# Fitting a nanobody to a viral KTSC domain

A tyrosine on one of the target's strands anchors this site, with greasy side chains and an aspartate nearby. The target is a KTSC domain-containing protein from Kelleziovirus, and the binder is a nanobody. All structures here are computed, and every verdict rests on a prediction of the interface, not a measured affinity.

Target: MQQAETTRFQRVDGTFGETVEYSTKTGNILAYVDYSKDGASASCTVFTPWKGTSRYYGPRPAAKAEGIVKRHLTTENYSTGEGE

Starting nanobody: QVQLVESGGGLVQAGGSLRLSCAASGRTSGILHMGWFRQAQGKEREFVATIRWSDGRPYYTNSVKGRFTISRDDATNTVYLQMNSLKPEDTAIYYCAALVRDYDDDGYSYGYNLYWGQGTQVTVSS

This is the structural model for those sequences.
Amino acid sequence: MQQAETTRFQRVDGTFGETVEYSTKTGNILAYVDYSKDGASASCTVFTPWKGTSRYYGPRPAAKAEGIVKRHLTTENYSTGEGE
Amino acid sequence: QVQLVESGGGLVQAGGSLRLSCAASGRTSGILHMGWFRQAQGKEREFVATIRWSDGRPYYTNSVKGRFTISRDDATNTVYLQMNSLKPEDTAIYYCAALVRDYDDDGYSYGYNLYWGQGTQVTVSS
């Protein structure tokens, strides 16, 4: 299983608290999770960059959004032959 | 919406060099990453290199490390790919890509969009 890196950054746009970016070690971006200010809910966007596609999942309990991303990372992370 | 315009492709002998450019225009304030993918005949598009726009940190796929250098001019929203020591296996259509967080007109609804250029052919002869 390809190991994903995470980057957390604080947003100040007034609608969200924090965003977590998921990528491969080589920098290919696979997902974002966008948390509410209290962290209880999140939305997420997942990418299949080798196909040029993305999919958005609207706000839901944070654990559910995290689960969607985890399944995406498990399913897609080695299908392109991208290295570590 | 973002538009990407590539240039710099061409035919070169093995061992040679090319420099690709890609300029972004339109709603560019939300750019998070810009970079390059390539697609060889009969193969899937593959990641080559990207630069994180917030800090300019570059990332490379393993097969190009040490030979290709990605750089940017953030004042003009332009990304460059310097390709040195080119090999026949580098032959591909090279696509500029931008990952952008786009806000709607209401100023707070948003999405993440992946934008692509038209592609530029790089051919490396043996």

Numbering runs sequentially along each chain, without an antibody scheme. Residues belong to the nanobody unless assigned to the target. Each candidate is made from, and compared with, the best sequence so far, called the working design.

## 1. Does Y59D + Y112Q weaken binding?

Tyr59 in CDR2 rests on target Thr26 and Gly27. Tyr112 in CDR3 lies against target Tyr32, Asp34, Thr45 and Phe47, and hydrogen-bonds to the aspartate. Predicted binding does weaken, and no reliable pose emerges. Removing both rings may cost too much packing, but the swaps cannot be judged separately.

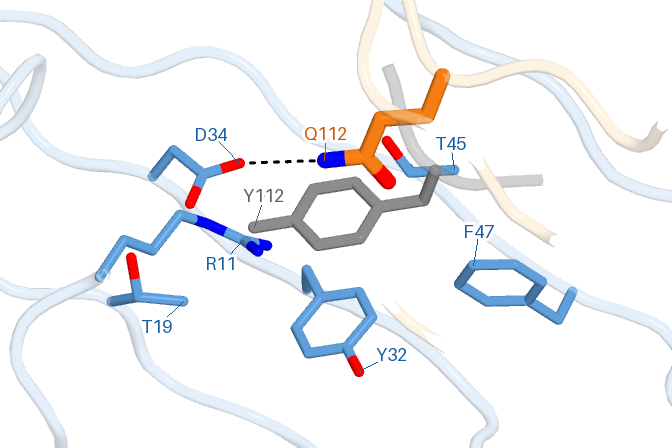
Y112Q near target Tyr32, Asp34 and Phe47, with the old side chain gray, the new one orange and target residues blue. Dashes in these pictures mark polar contacts in a single prediction; the discussion ignores those that don't recur across predictions.

## 2. What does R52L do to binding strength?

Arg52 in CDR2 only grazes target Thr7. Predicted strength decreases, and the model cannot place the nanobody with confidence. So faint a contact explains little, though the positive charge may suit this acidic part of the target.

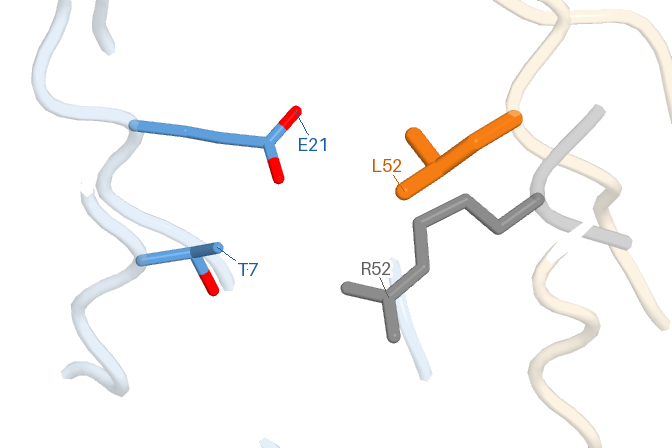
R52L beside target Thr7 and Glu21.

## 3. Does T50D improve complementarity with the target?

Thr50 in CDR2 just brushes target Gly27. Modelled binding worsens, leaving the pose uncertain. A carboxylate may be unwelcome near the target's backbone oxygens and Glu21.

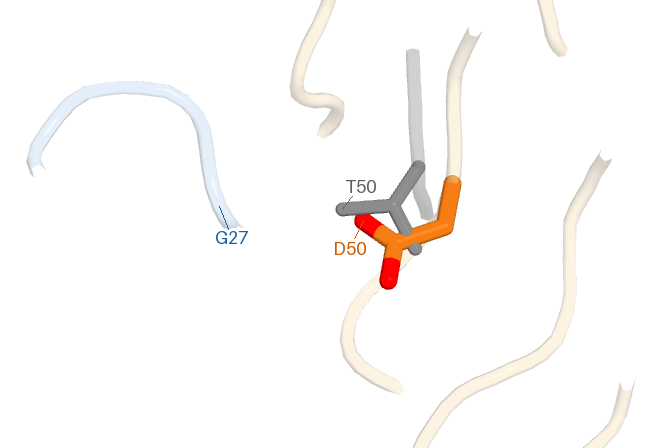
T50D beside target Gly27.

## 4. Would Y112I be a gain or a loss?

Tyr112 spans target Tyr32, Asp34, Thr45 and Phe47, with a hydrogen bond to Asp34. The prediction is a large gain, and this becomes the working design.

Ile112 packs against target Tyr32, and its backbone hydrogen-bonds to target Thr45. Arg52 now forms salt bridges with target Glu5 and Glu21. The compact side chain may let the whole nanobody seat better.

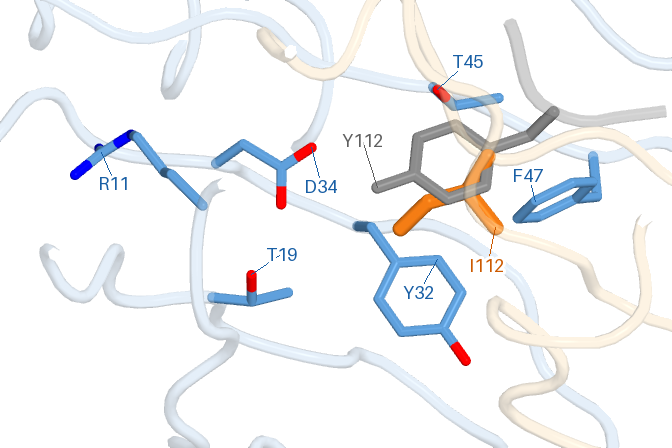
Y112I among target Tyr32, Asp34, Thr45 and Phe47.

## 5. Is binding worse or better with R101A?

In the working design, Arg101 of CDR3 leans on target Phe9, hydrogen-bonds to target Thr19 and pairs with target Asp34. Predicted binding is much worse, with no dependable pose. Alanine presumably lacks the reach and charge to replace those contacts.

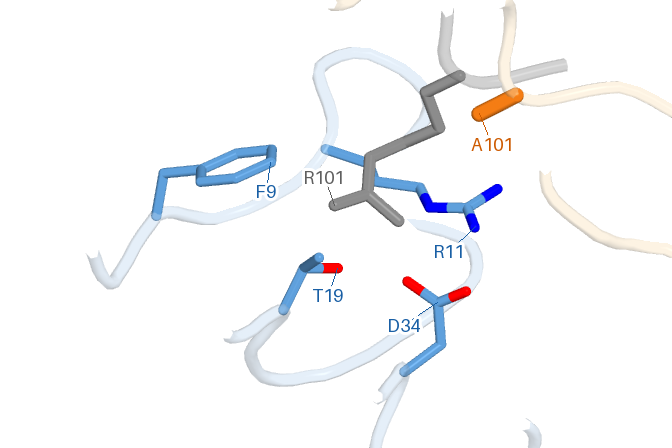
R101A near target Phe9, Thr19 and Asp34.

## 6. Is R101Y deleterious to binding?

The same arginine is at stake, with its links to target Phe9, Thr19 and Asp34. The swap is predicted to be strongly deleterious.

Tyr101 packs against target Arg11, Phe16 and Asp34 and hydrogen-bonds to target Thr19 and Asp34. However, the salt bridge is gone, and framework Glu44 and Arg45 leave target Trp50. Good local contacts may come at the cost of fit elsewhere.

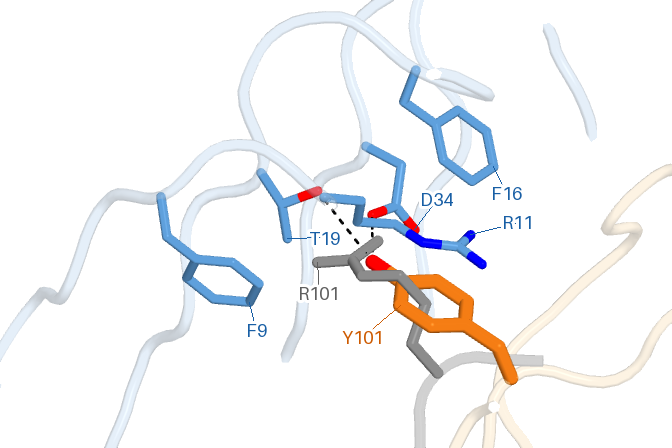
R101Y among target Arg11, Phe16, Thr19 and Asp34.

## 7. Does R52W + R101Y weaken binding?

Arg52 pairs with target Glu5 and Glu21, while Arg101 engages target Phe9, Thr19 and Asp34. Predicted binding weakens greatly, and no convincing pose remains. Neither ring can form a salt bridge, but R101Y is already costly alone, so tryptophan's share is unclear.

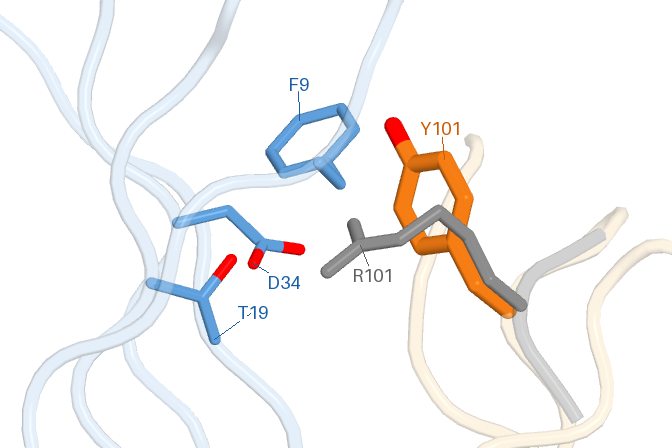
R101Y near target Phe9, Thr19 and Asp34, with the variant overlaid on the earlier design's pose.

## 8. What does L32N + I112G do to binding strength?

Leu32 in CDR1 and Ile112 both press on target Tyr32, and the latter's backbone bonds to target Thr45. Computed strength decreases sharply.

The pose shifts: Asn32 hydrogen-bonds to target Tyr32, Gly112's backbone bonds to target Ser54, and Arg101 leaves target Phe9 and Thr19. Together, the swaps probably strip too much hydrophobic cover from the tyrosine.

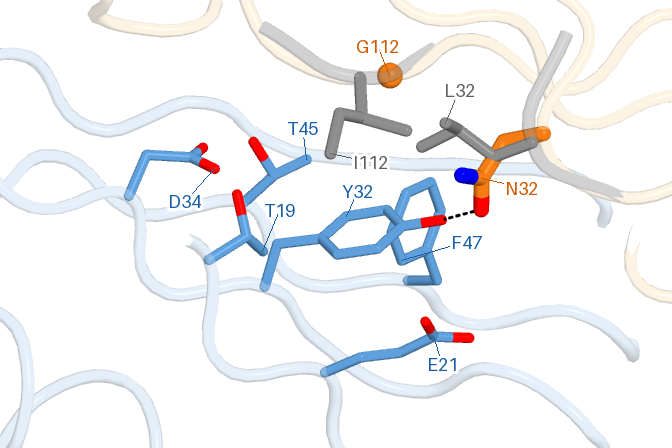
L32N + I112G near target Glu21, Tyr32 and Thr45.

## 9. Does I112M improve complementarity with the target?

Ile112 touches target Tyr32 and bonds through its backbone to target Thr45. Modelled binding worsens greatly.

Met112 keeps both interactions, and Tyr110 gains target Tyr56, while Arg52 loses its salt bridge to target Glu21. These modest changes do not readily explain so large a drop.

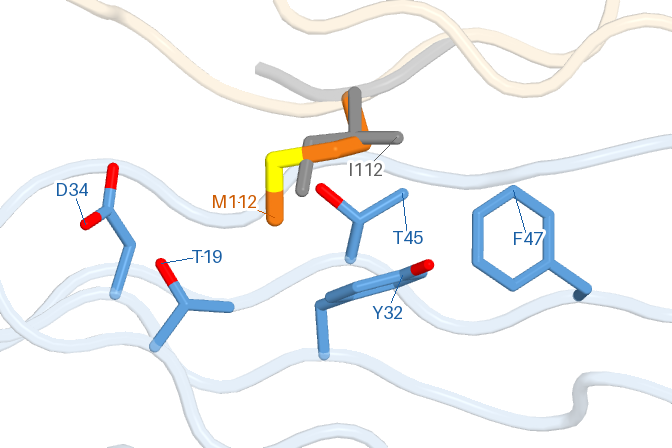
I112M near target Tyr32, Thr45 and Phe47.

## 10. Would L114T be a gain or a loss?

Leu114 in CDR3 sits against target Phe47. A large loss is predicted, with no trustworthy pose. Threonine is shorter and more polar, so it probably covers that ring poorly.

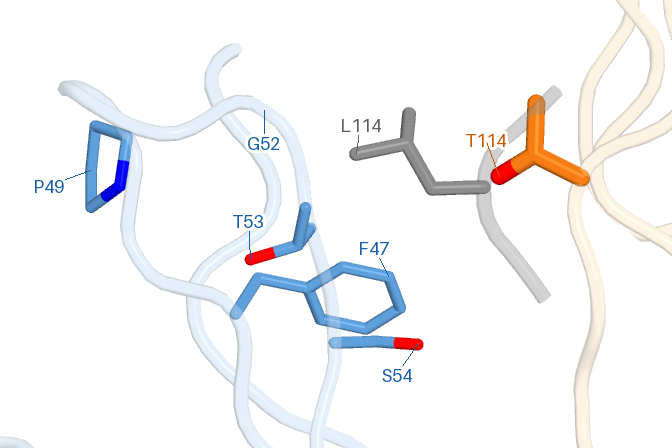
L114T near target Phe47, Pro49 and Gly52.

## 11. Is binding worse or better with Y59N + I112F?

Tyr59 now contacts target Gly27, and Ile112 meets target Tyr32 and Thr45. Binding is expected to be far worse.

Asn59 touches target Thr26 and Gly27, and Phe112 spreads over target Tyr32, Asp34 and Thr45. Arg52 loses target Glu5, and Arg101 approaches the like charge of target Arg11. This resembles the starting arrangement, suggesting that a ring at 112 brings it back, though Y59N may contribute.

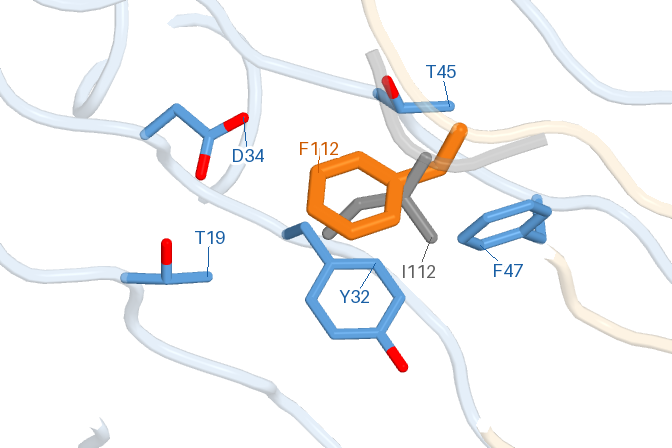
I112F near target Tyr32, Asp34 and Thr45.

## 12. Is G111D deleterious to binding?

Gly111 in CDR3 skims target Thr45 and Tyr56. The model finds the swap highly deleterious.

Asp111 scarcely reaches target Tyr56, and Tyr60 gains a backbone bond to target Thr26. The contacts leave the drop unexplained, although negative charge may be unfavorable here.

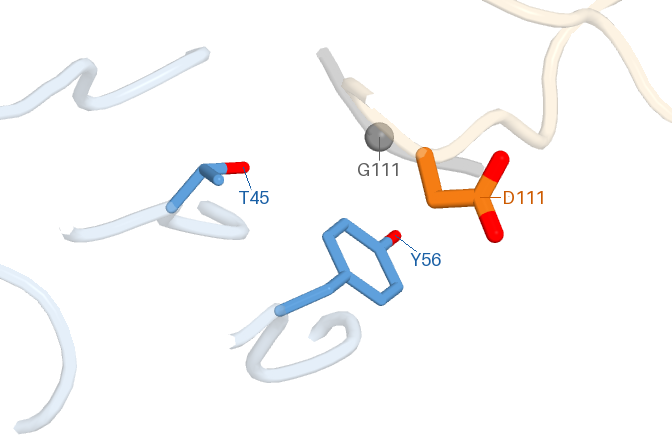
G111D beside target Thr45 and Tyr56.

## 13. Does G107N weaken binding?

Gly107 in CDR3 makes only glancing contact with target Arg11 and Val12. Predicted binding looks essentially unaffected, so the working design stays.

Asn107 finds no lasting partner. Arg52 trades target Glu5 for target Thr7, and the small changes elsewhere seem to cancel.

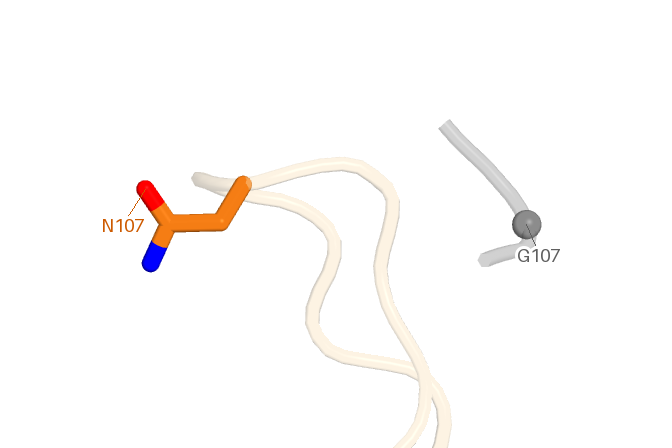
G107N, with the old binder overlaid on the new pose and no target residue close enough to draw.

## 14. What does L99W + G107Y do to binding strength?

Leu99 in CDR3 nestles among target Ile29, Tyr32 and Phe47, while Gly107 lightly touches target Arg11 and Val12. Predicted strength increases, and both swaps enter the working design.

Trp99 packs against target Ile29 and Phe47, and Tyr107 against target Val12. Thr50 gains a hydrogen bond to the backbone of target Gly27, though Arg52 loses target Glu21. More hydrophobic contact may help, but this candidate cannot credit either swap alone.

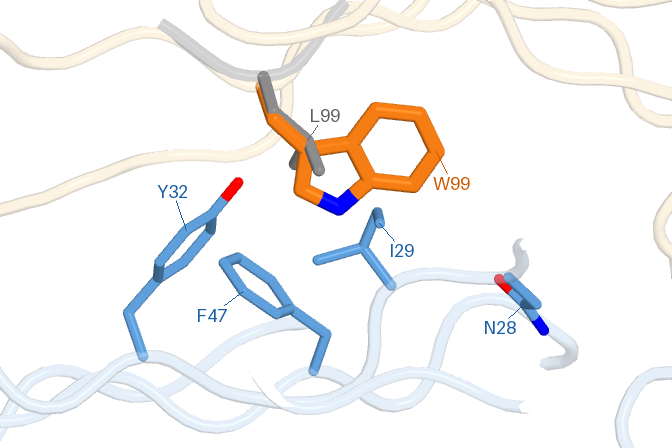
L99W near target Ile29, Tyr32 and Phe47.

## 15. Does T50R improve complementarity with the target?

Thr50 hydrogen-bonds to the backbone of target Gly27. Modelled binding is about unchanged, and threonine stays.

Arg50 keeps that bond, packs on target Gly27 and Ile29, and pairs with target Glu21. Meanwhile His33 loses its packing against that glutamate, and Tyr59 leaves target Thr26. The new salt bridge may merely offset such losses.

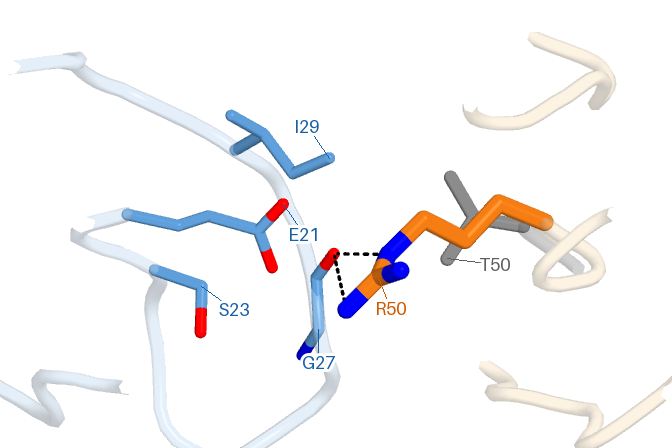
T50R near target Glu21, Gly27 and Ile29.

## 16. Would Y59K + G111K be a gain or a loss?

Tyr59 lies on target Thr26 and Gly27, and Gly111 hardly reaches target Thr45 and Tyr56. The prediction is a gain, and both lysines are carried forward.

Lys59 keeps the packing and adds a hydrogen bond to target Gln3, while Lys111 lies against target Tyr56. Ile112 gains target Phe47 but loses its bond to target Thr45. Lysine's long stem and charged tip plausibly suit these spots, though the individual contributions are unknown.

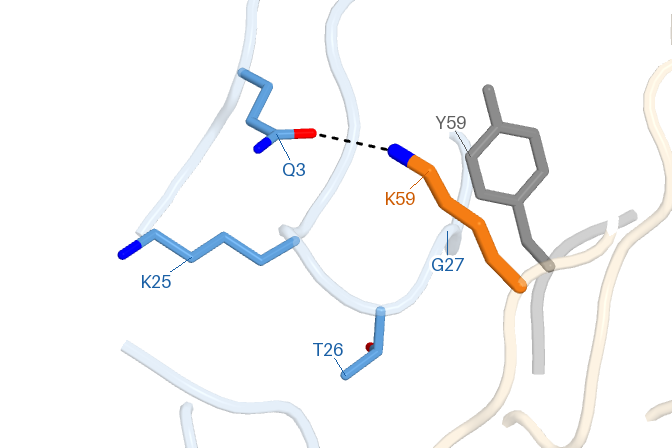
Y59K near target Gln3, Thr26 and Gly27.

## 17. Is binding worse or better with I112M + L114M?

Ile112 contacts target Tyr32 and Phe47, and Leu114 contacts target Phe47 and Pro49. Predicted binding is neither worse nor better, and the working design stands.

Met112 touches target Tyr32 and Asp34 and restores the backbone bond to target Thr45. Met114 still covers target Phe47, while Arg101 loses its salt bridge. Since I112M alone was costly earlier, its effect apparently depends on the surrounding sequence.

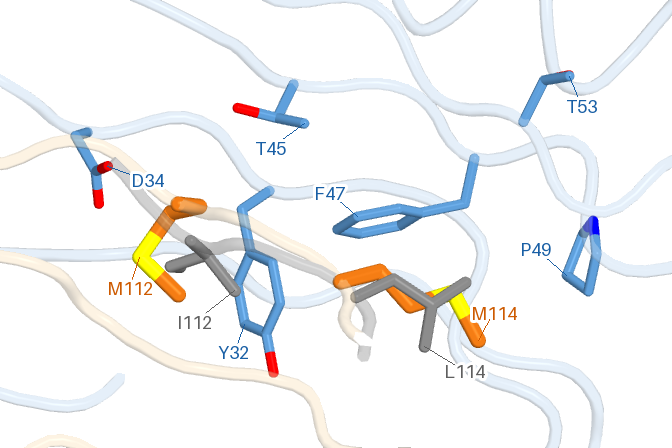
I112M + L114M near target Tyr32, Asp34, Phe47 and Pro49.

## 18. Is W99F deleterious to binding?

Trp99 rests on target Ile29 and Phe47. The swap is predicted to be neutral, and tryptophan remains.

Phe99 keeps both partners and adds target Tyr32, while framework Phe37 and Trp116 lose some packing. Either ring seems able to fill this greasy patch.

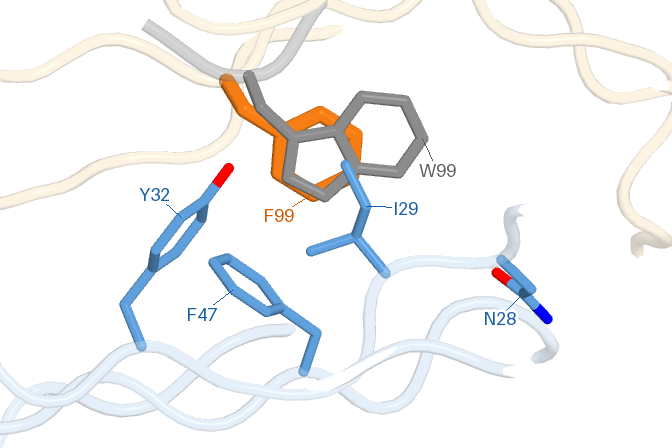
W99F near target Ile29, Tyr32 and Phe47.

## 19. Does Y107G weaken binding?

In the current working design, Tyr107 has no persistent contact with the target. Predicted binding strengthens, and the return to glycine is kept.

Gly107 forms backbone hydrogen bonds with target Val12 and Asp13, and Tyr103 and Tyr108 settle against target Arg11. Arg101 gives up target Thr19 and Asp34. Glycine probably lets the loop lie closer, and the result hints that L99W supplied the benefit in candidate 14.

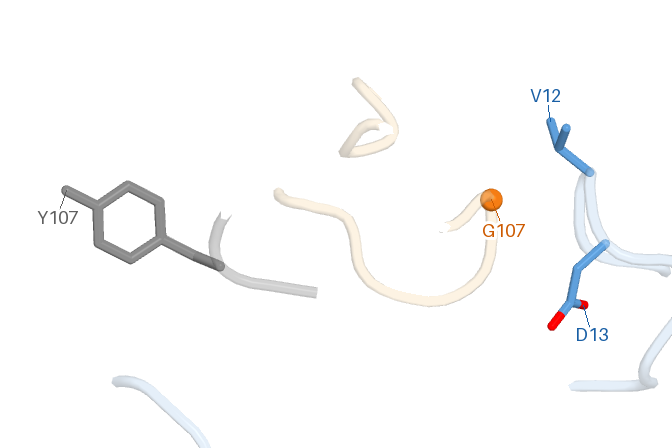
Y107G near target Val12 and Asp13, with the old binder overlaid on the new pose.

## What does this target want from a binder?

Candidate 19 is the best overall, carrying Y59K + L99W + G111K + Y112I. It is predicted to bind far better than the start, with a confidently modelled interface.

Final nanobody: QVQLVESGGGLVQAGGSLRLSCAASGRTSGILHMGWFRQAQGKEREFVATIRWSDGRPKYTNSVKGRFTISRDDATNTVYLQMNSLKPEDTAIYYCAAWVRDYDDDGYSYKINLYWGQGTQVTVSS

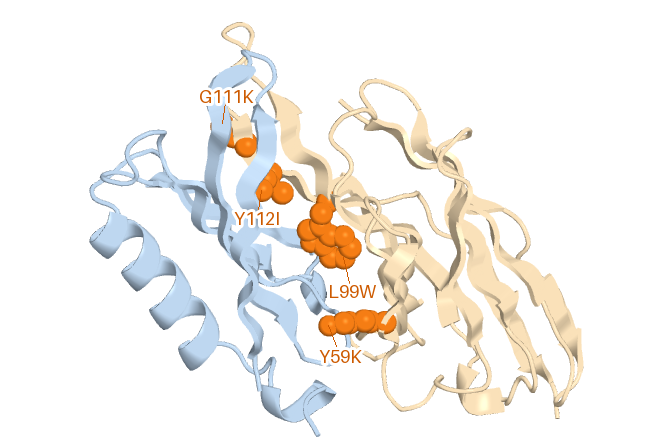
The final complex, with the target pale blue, the binder pale orange and side chains that differ from the start as orange spheres.

The predictions favor hydrophobic cover for target Ile29, Tyr32 and Phe47: leucine at 32, tryptophan or phenylalanine at 99, isoleucine at 112 and leucine at 114. Methionines at 112 and 114 are tolerated together in a later design. Framework residues extend the contact over target Pro49 and Trp50.

Around that core, they favor Arg52 facing target Glu5, and Arg101 against target Phe9, even though its salt bridge is absent from the final model. Lysines at 59 and 111 help as a pair, and position 50 accepts threonine or arginine. Glycine at 107 appears to let CDR3 meet target Val12 and Asp13 backbone to backbone.

The predictions argue against aspartate at 50 or 111, leucine at 52, alanine or tyrosine at 101, threonine at 114 and a bulky ring at 112.